The starting design was a nanobody modelled against a DUF4325 domain-containing protein from Colwelliaceae. It sat across a patch of helix and loop, held mainly by CDR3 with help from CDR1.

Target sequence: MITYDLKDFSVTPFGRYKTDSPYSAEAFREILILKLNEAIEQEDVVTIILDNVYGLGSSFLEESFGGLVRKGYFTKDQLLSSSPRLLNFETEHDFYLEEIEEYINTART

Starting nanobody: QVQLQESGGGLVQAGGSLRLSCAASGSTSRIRAMGWYRQAPGKEREFVAGINSDGNTGYADSVKGRFTISRDNDTVYLQMNSLKPEDTAVYYCAAGYTGVVDIEELYRYWGQGTQVTVSS

The two are predicted to dock like this:
């Protein structure tokens, strides 16, 4: 299992685009893609730890995770319908999971 | 693990055509994109063409209208028409897990390369 703690990117991740912040969703998504590629190659899965940062806005979550599908990097089936599931989260906040999965499932390509 | 084997390279006169093939073998079910890069002596490796499992294609501007990429199962083809001496290079097949065809760093597997030489 490949684990990535979001705090190692930033304890205050913010915004959508690299032009807005070096700790934006666009910048995090680059790391996320590399971890997902590594997991697929190793026949493994990725777990993102969400609860060690000071907060996560909907724009950050949508661009980070919805953007994986919307920008054509991965399909929703690759991320959520593989066995075992490729993309996983560790959080005590069920609403993060619900938002992220909705963003992935409803993303337009 | 995925192995890529290129074939179809060779010597051709300017204005001629060649067809490159790349056969993928091994654990190929998760491959979403395959493409071609080329490297001439003393130059950086550059994107030529790519195709993903959705059928989307991409081409470098220098080959648009002359080269056509296609796929049949785990084999990818590059039809190269109207060849120029500037097309002389080693051509490498590549394969990756994302649907993006033109970002070199997203390709995880590379072939050994096949030489294409275009004489004037």

Residues are numbered sequentially along each chain, not by an antibody scheme. All structures and outcomes here were computed rather than measured, so experiments might disagree.

In the binder's CDR1, Arg30 lay against the target's Ile40 and hydrogen-bonded to its backbone, while Arg32 rested on the target's Gln78. In CDR3, Tyr97 covered the target's Ile40 and Glu41 and bonded to Gln78 through its own backbone. The binder's Thr98, Gly99, Val100 and Leu106 gathered around the target's loop residue Tyr73. Its Arg108 leaned on the helical Asn37 and formed a salt bridge with Glu41. This design was the first baseline, the best design so far, from which each candidate was made and against which it was judged.

The short version for R30L+Y109L was much worse predicted binding. The candidate could not be placed reliably on the target. Leucine cannot reproduce the side-chain hydrogen bond from Arg30 to the target's Ile40 backbone, whereas the binder's Tyr109 had only grazed Glu41. That casts suspicion on the CDR1 mutation, but the two were not separated.

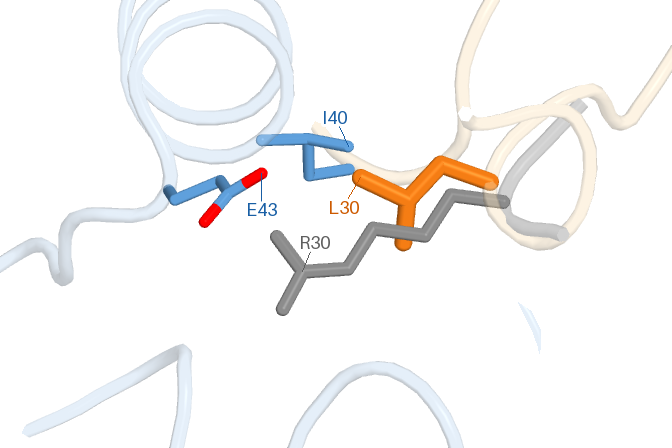
R30L near the target's Ile40 and Glu43, with the variant laid onto the earlier pose; in close-ups, old side chains are gray, new ones orange and target residues blue. Only one of the repeated predictions is pictured each time, with dashes for its possible hydrogen bonds; a bond that most other predictions lack is treated as absent in the text.

Predicted engagement of the target by the R108T variant waned. Threonine still touched the target's Glu41, but a neutral hydrogen bond replaced the salt bridge, and the contact with Asn37 disappeared. The pose shifted, easing the binder's Arg30 off Ile40 and its Thr98 and Leu106 off Tyr73. A short side chain here apparently unsettled distant parts of the interface.

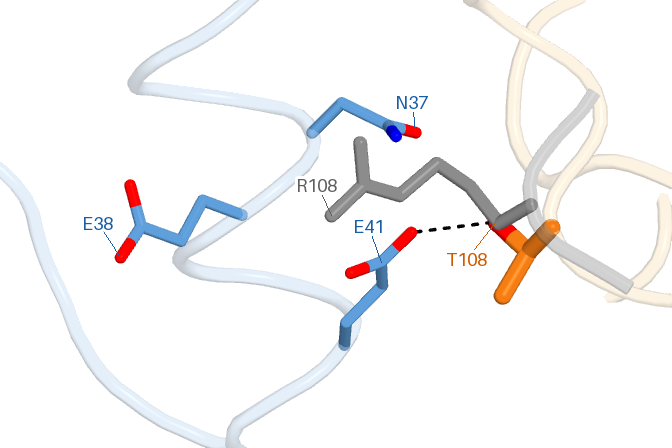
R108T beside the target's Asn37, Glu38 and Glu41.

Versus the baseline, T98S+E105G was predicted to bind better. Thr98 had rested against the target's Tyr73 and Phe74. Serine, a methyl group smaller, stayed against Phe74 and hydrogen-bonded to the Tyr73 backbone, while the binder's Arg30 picked up contact with Glu43. Position 105 had no steady contact before or after, although glycine may have changed how CDR3 could bend. The new bond is a plausible explanation, but the credit belonged to the pair. This candidate became the baseline.

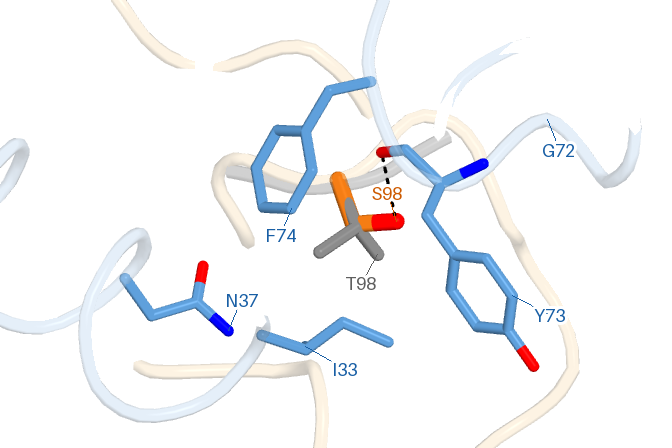
T98S among the target's Ile33, Asn37, Gly72, Tyr73 and Phe74.

The computed outcome of I103V+L106R was a loss of engagement. The binder adopted a different pose. Position 103, formerly at the fringe of the target's Tyr73, now brushed Lys71 and Gly72, and Arg106 only skimmed Gly72. Exchanging leucine for a charged side chain may have removed a useful hydrophobic contact with Tyr73, though the valine could also have contributed.

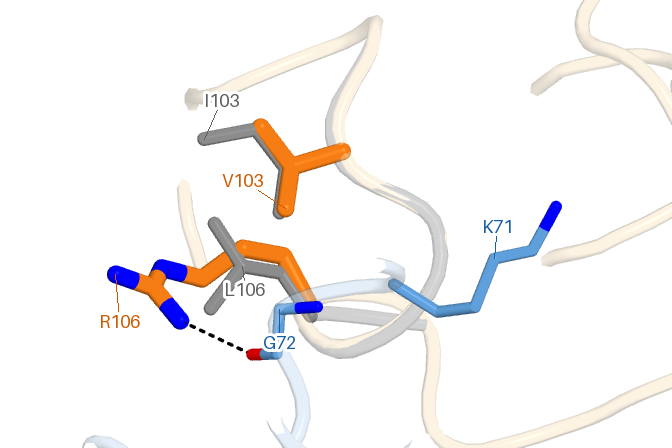
I103V+L106R near the target's Lys71 and Gly72, with the old binder laid onto the new pose.

For I103E, the short version was better predicted binding. Where isoleucine had scarcely reached the target's Tyr73, glutamate both lay against it and hydrogen-bonded to it. Tyrosine suits such a partner, since its ring can meet the methylene groups and its hydroxyl can donate to the carboxylate. The binder's Ser98 also settled against Tyr73, while Arg30 left Glu43. The mutation was carried forward, making the baseline T98S+I103E+E105G.

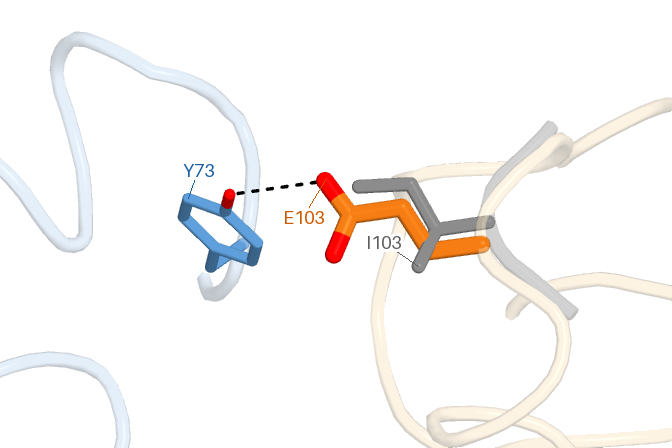
I103E beside the target's Tyr73.

Modelled engagement by the E103I+R108K variant fell sharply, and no dependable pose emerged. Restoring isoleucine gave up the glutamate's bond to the target's Tyr73. Yet the previous baseline had docked with Ile103 and differed from this candidate only at position 108, which implicates the lysine. Positive charge alone apparently could not reproduce the way arginine met Asn37 and Glu41.

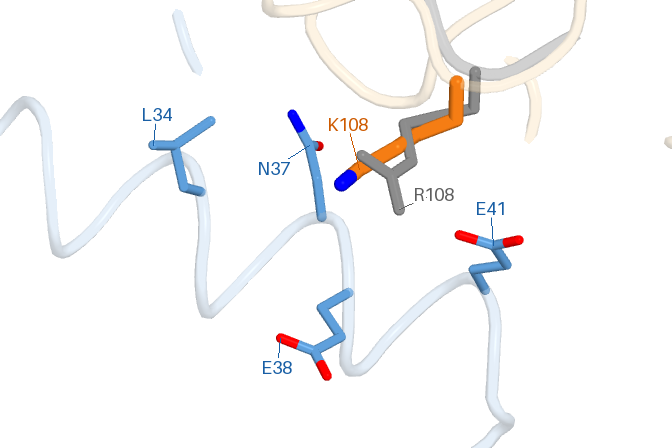
R108K beside the target's Leu34, Asn37, Glu38 and Glu41.

Against the baseline, L106F was expected to bind far worse. Leucine had nestled against the target's Tyr73, but with phenylalanine the complex had no trustworthy arrangement. Both residues are hydrophobic, so the likelier difficulty was the size and shape of the rigid ring.

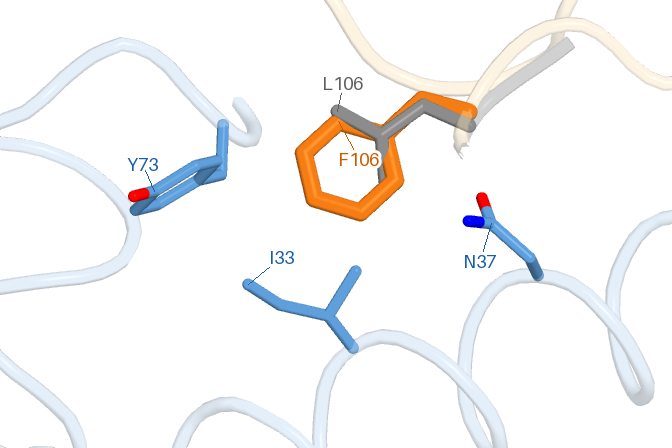
L106F near the target's Ile33, Asn37 and Tyr73.

The predicted outcome of Y97I was a large loss, with the binder's position left uncertain. Tyrosine had spread over the target's Ile40 and Glu41. Isoleucine offers less surface, and its branching near the main chain might also disturb the backbone bond to Gln78.

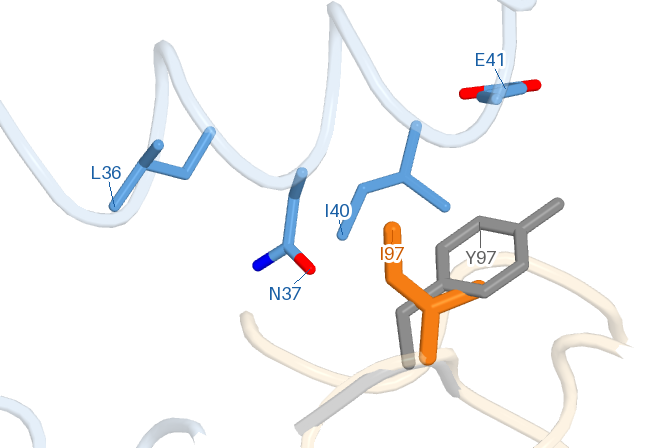
Y97I near the target's Leu36, Asn37, Ile40 and Glu41, with the variant laid onto the earlier pose.

In short, S98R was predicted to bind much worse. It yielded no convincing complex. Serine had fitted close against the target's Tyr73 and Phe74 while bonding to the loop backbone, and that space probably could not accommodate a long, charged side chain.

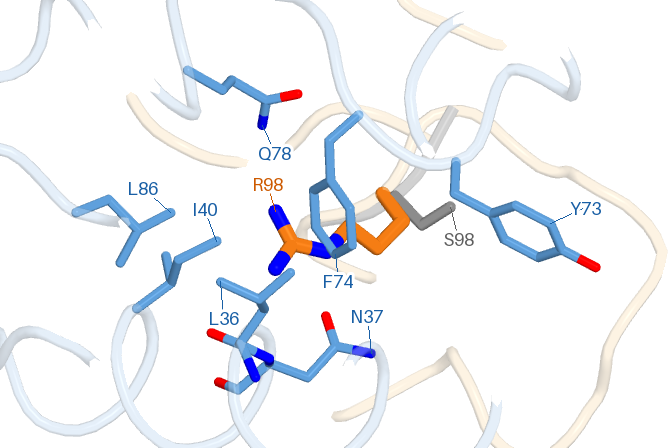
S98R near the target's Leu36, Asn37, Ile40, Tyr73, Phe74 and Gln78, with the variant laid onto the earlier pose.

Computed engagement by the R30I+Y97S variant dropped steeply, and its placement was unresolved. Both original residues had touched the target's Ile40. Isoleucine lacks the hydrogen-bonding group of Arg30, and serine has none of the ring surface of Tyr97. Either mutation could have been costly.

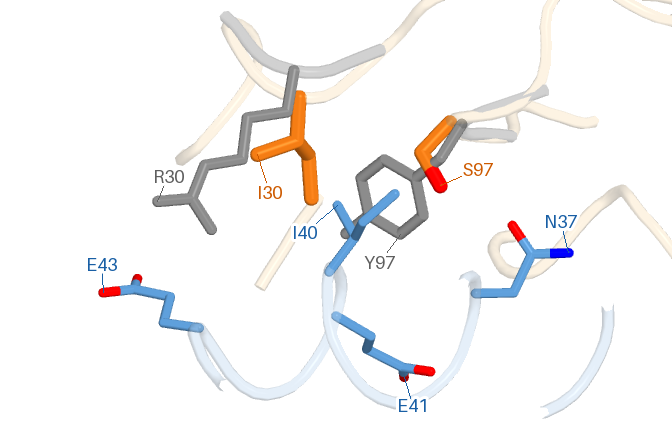
R30I+Y97S near the target's Asn37, Ile40, Glu41 and Glu43, with the variant laid onto the earlier pose.

Compared with the baseline, Y97V+R108Q was predicted to bind far worse. No reliable binding mode was found. The pair removed both the ring that lay over the target's Glu41 and the charge that paired with it. The valine result agreed with Y97I, but the cost could not be divided between the mutations.

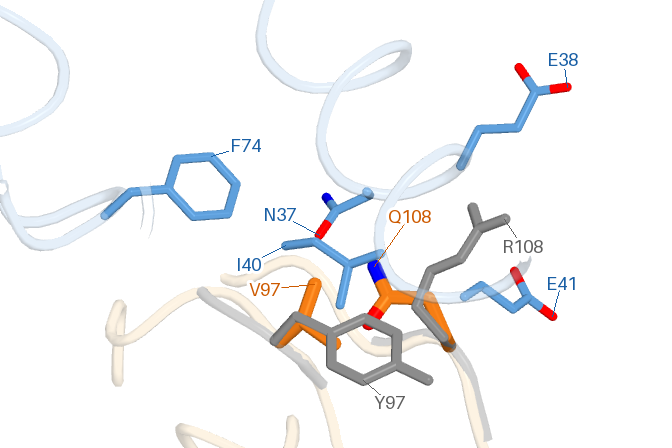
Y97V+R108Q near the target's Asn37, Glu38, Ile40, Glu41 and Phe74, with the variant laid onto the earlier pose.

The modelled outcome of R108L was essentially no change. Leucine gave up the salt bridge with the target's Glu41 but stayed against Asn37, a contact that threonine had lost. The salt bridge therefore seemed dispensable, and a good fit against Asn37 may have mattered more than charge. The baseline kept Arg108.

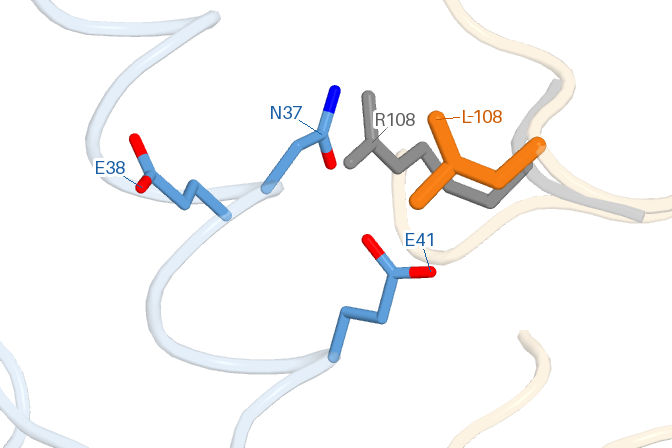
R108L beside the target's Asn37, Glu38 and Glu41.

The short version for S98Y was much worse modelled binding. As with arginine at this position, no credible pose remained. Tyrosine retains a hydroxyl, but carries it at the end of a bulky ring, probably too far out to replace serine's bond to the target's Tyr73 backbone.

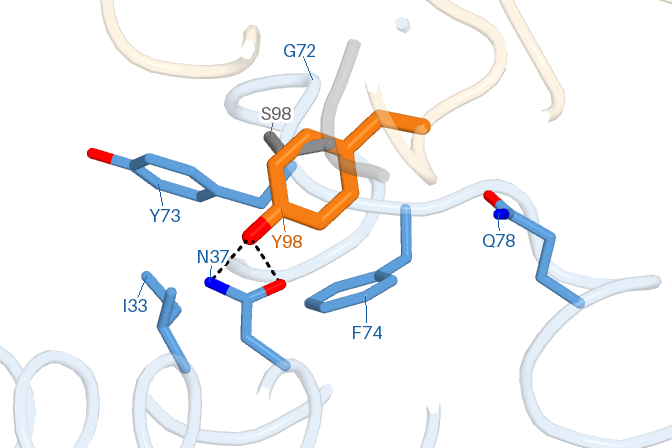
S98Y among the target's Ile33, Asn37, Gly72, Tyr73, Phe74 and Gln78.

Predicted engagement by the L106W variant weakened greatly. Tryptophan kept leucine's contact with the target's Tyr73 and also reached Ile33 and Leu34. However, the binder's Ser98 no longer rested against Tyr73, and Glu103 lost both its hydrogen bond and its close contact there. The large ring apparently gained surface at its neighbours' expense, consistent with the size limit suggested by phenylalanine.

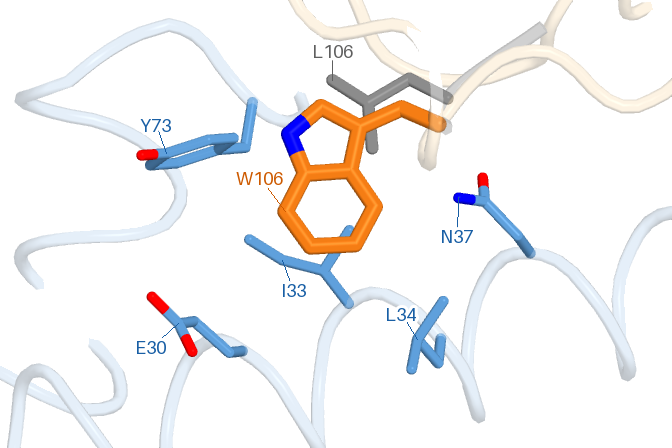
L106W among the target's Glu30, Ile33, Leu34, Asn37 and Tyr73.

Versus the baseline, S98N was computed to bind far worse. Asparagine kept the bond to the target's Tyr73 backbone and added one to Asn37, but no longer lay against Tyr73 or Phe74. The binder's Arg108 also left Asn37. Elsewhere, its Arg30 reached Glu43, Tyr97 reached Asn37, and Tyr109 bonded to Glu41. The contacts do not readily explain so large a loss, though snug fit may have counted for more than extra hydrogen bonds.

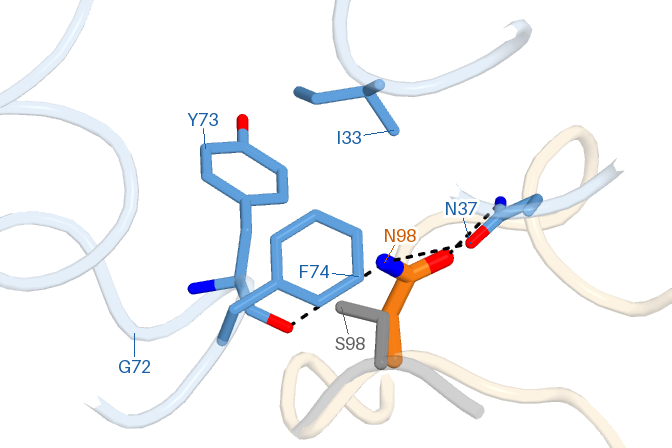
S98N among the target's Ile33, Asn37, Gly72, Tyr73 and Phe74.

The expected outcome of R32M+G99R was a large loss. Methionine still touched the target's Gln78 but lacked the hydrogen bond that Arg32 made to it in the baseline. Arg99 preserved glycine's backbone bond with Tyr73 and reached Thr75. The binder's Arg30 gained Glu43, but its Ser98 lost Phe74. Either the missing bond or strain from replacing a flexible glycine could have been responsible.

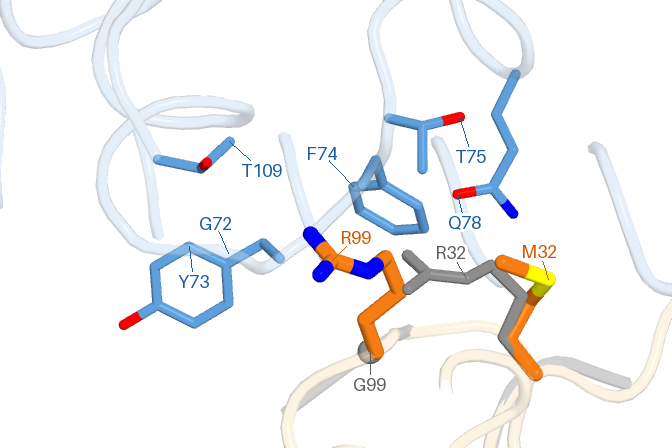
R32M+G99R near the target's Gly72, Tyr73, Phe74, Thr75 and Gln78.

In brief, S98T+R108Q was predicted to bind worse. Threonine touched the target's Tyr73 and Phe74 without serine's backbone bond, just as in the starting design, and glutamine only brushed Asn37 and Glu41. The binder's Tyr97 gained contact with Asn37 but lost its bond to Gln78, and Glu103 lay less closely against Tyr73. Both mutated sites lost interactions, so neither could be blamed alone.

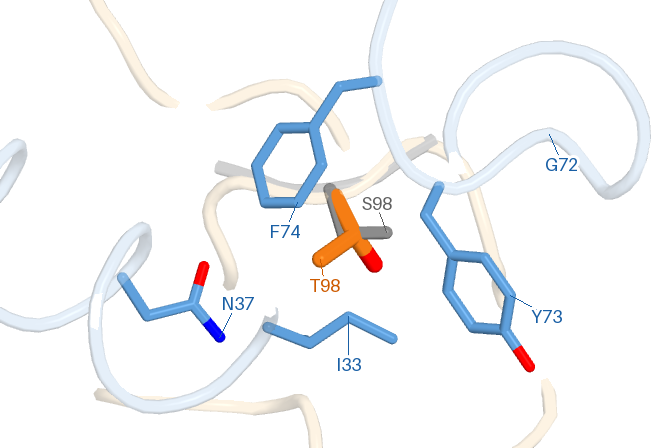
S98T among the target's Ile33, Asn37, Gly72, Tyr73 and Phe74.

The best design overall was T98S+I103E+E105G. It had a confidently modelled interface and was predicted to bind far better than the start.

Final nanobody: QVQLQESGGGLVQAGGSLRLSCAASGSTSRIRAMGWYRQAPGKEREFVAGINSDGNTGYADSVKGRFTISRDNDTVYLQMNSLKPEDTAVYYCAAGYSGVVDEEGLYRYWGQGTQVTVSS

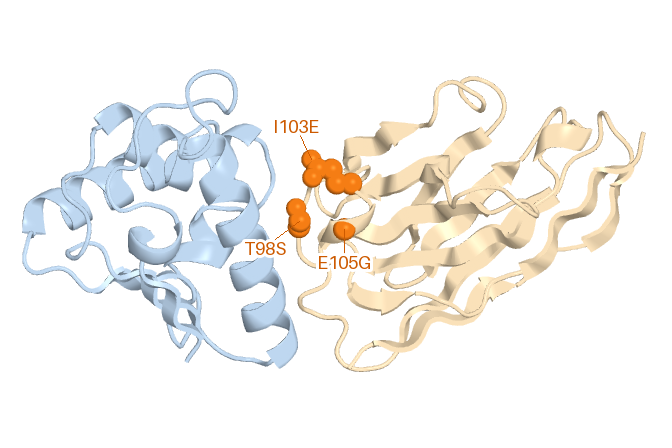
The whole final complex, with the target pale blue, the binder pale orange and the side chains that differ from the start as orange spheres.

The predictions favored a binder that closely surrounds the target's Tyr73. That meant a small serine at binder position 98 bonding to the loop backbone, glutamate at 103 bonding to the tyrosine, and leucine at 106 resting against it, with Gly99 and Val100 alongside. Gly105 came with the serine, and its own contribution remained unknown. On the helical side, they favored keeping the ring of the binder's Tyr97 over the target's Ile40 and Glu41, and a side chain at 108 that fits against Asn37, either arginine or leucine. The binder's Arg30 and Arg32 appeared worth keeping for their bonds to Ile40 and Gln78, although each was changed only in combination. The predictions argued against larger residues at 98, aromatic rings at 106, smaller residues at 97, and threonine or lysine at 108. Added contacts were a poor bargain when they displaced those already made around Tyr73 and Phe74.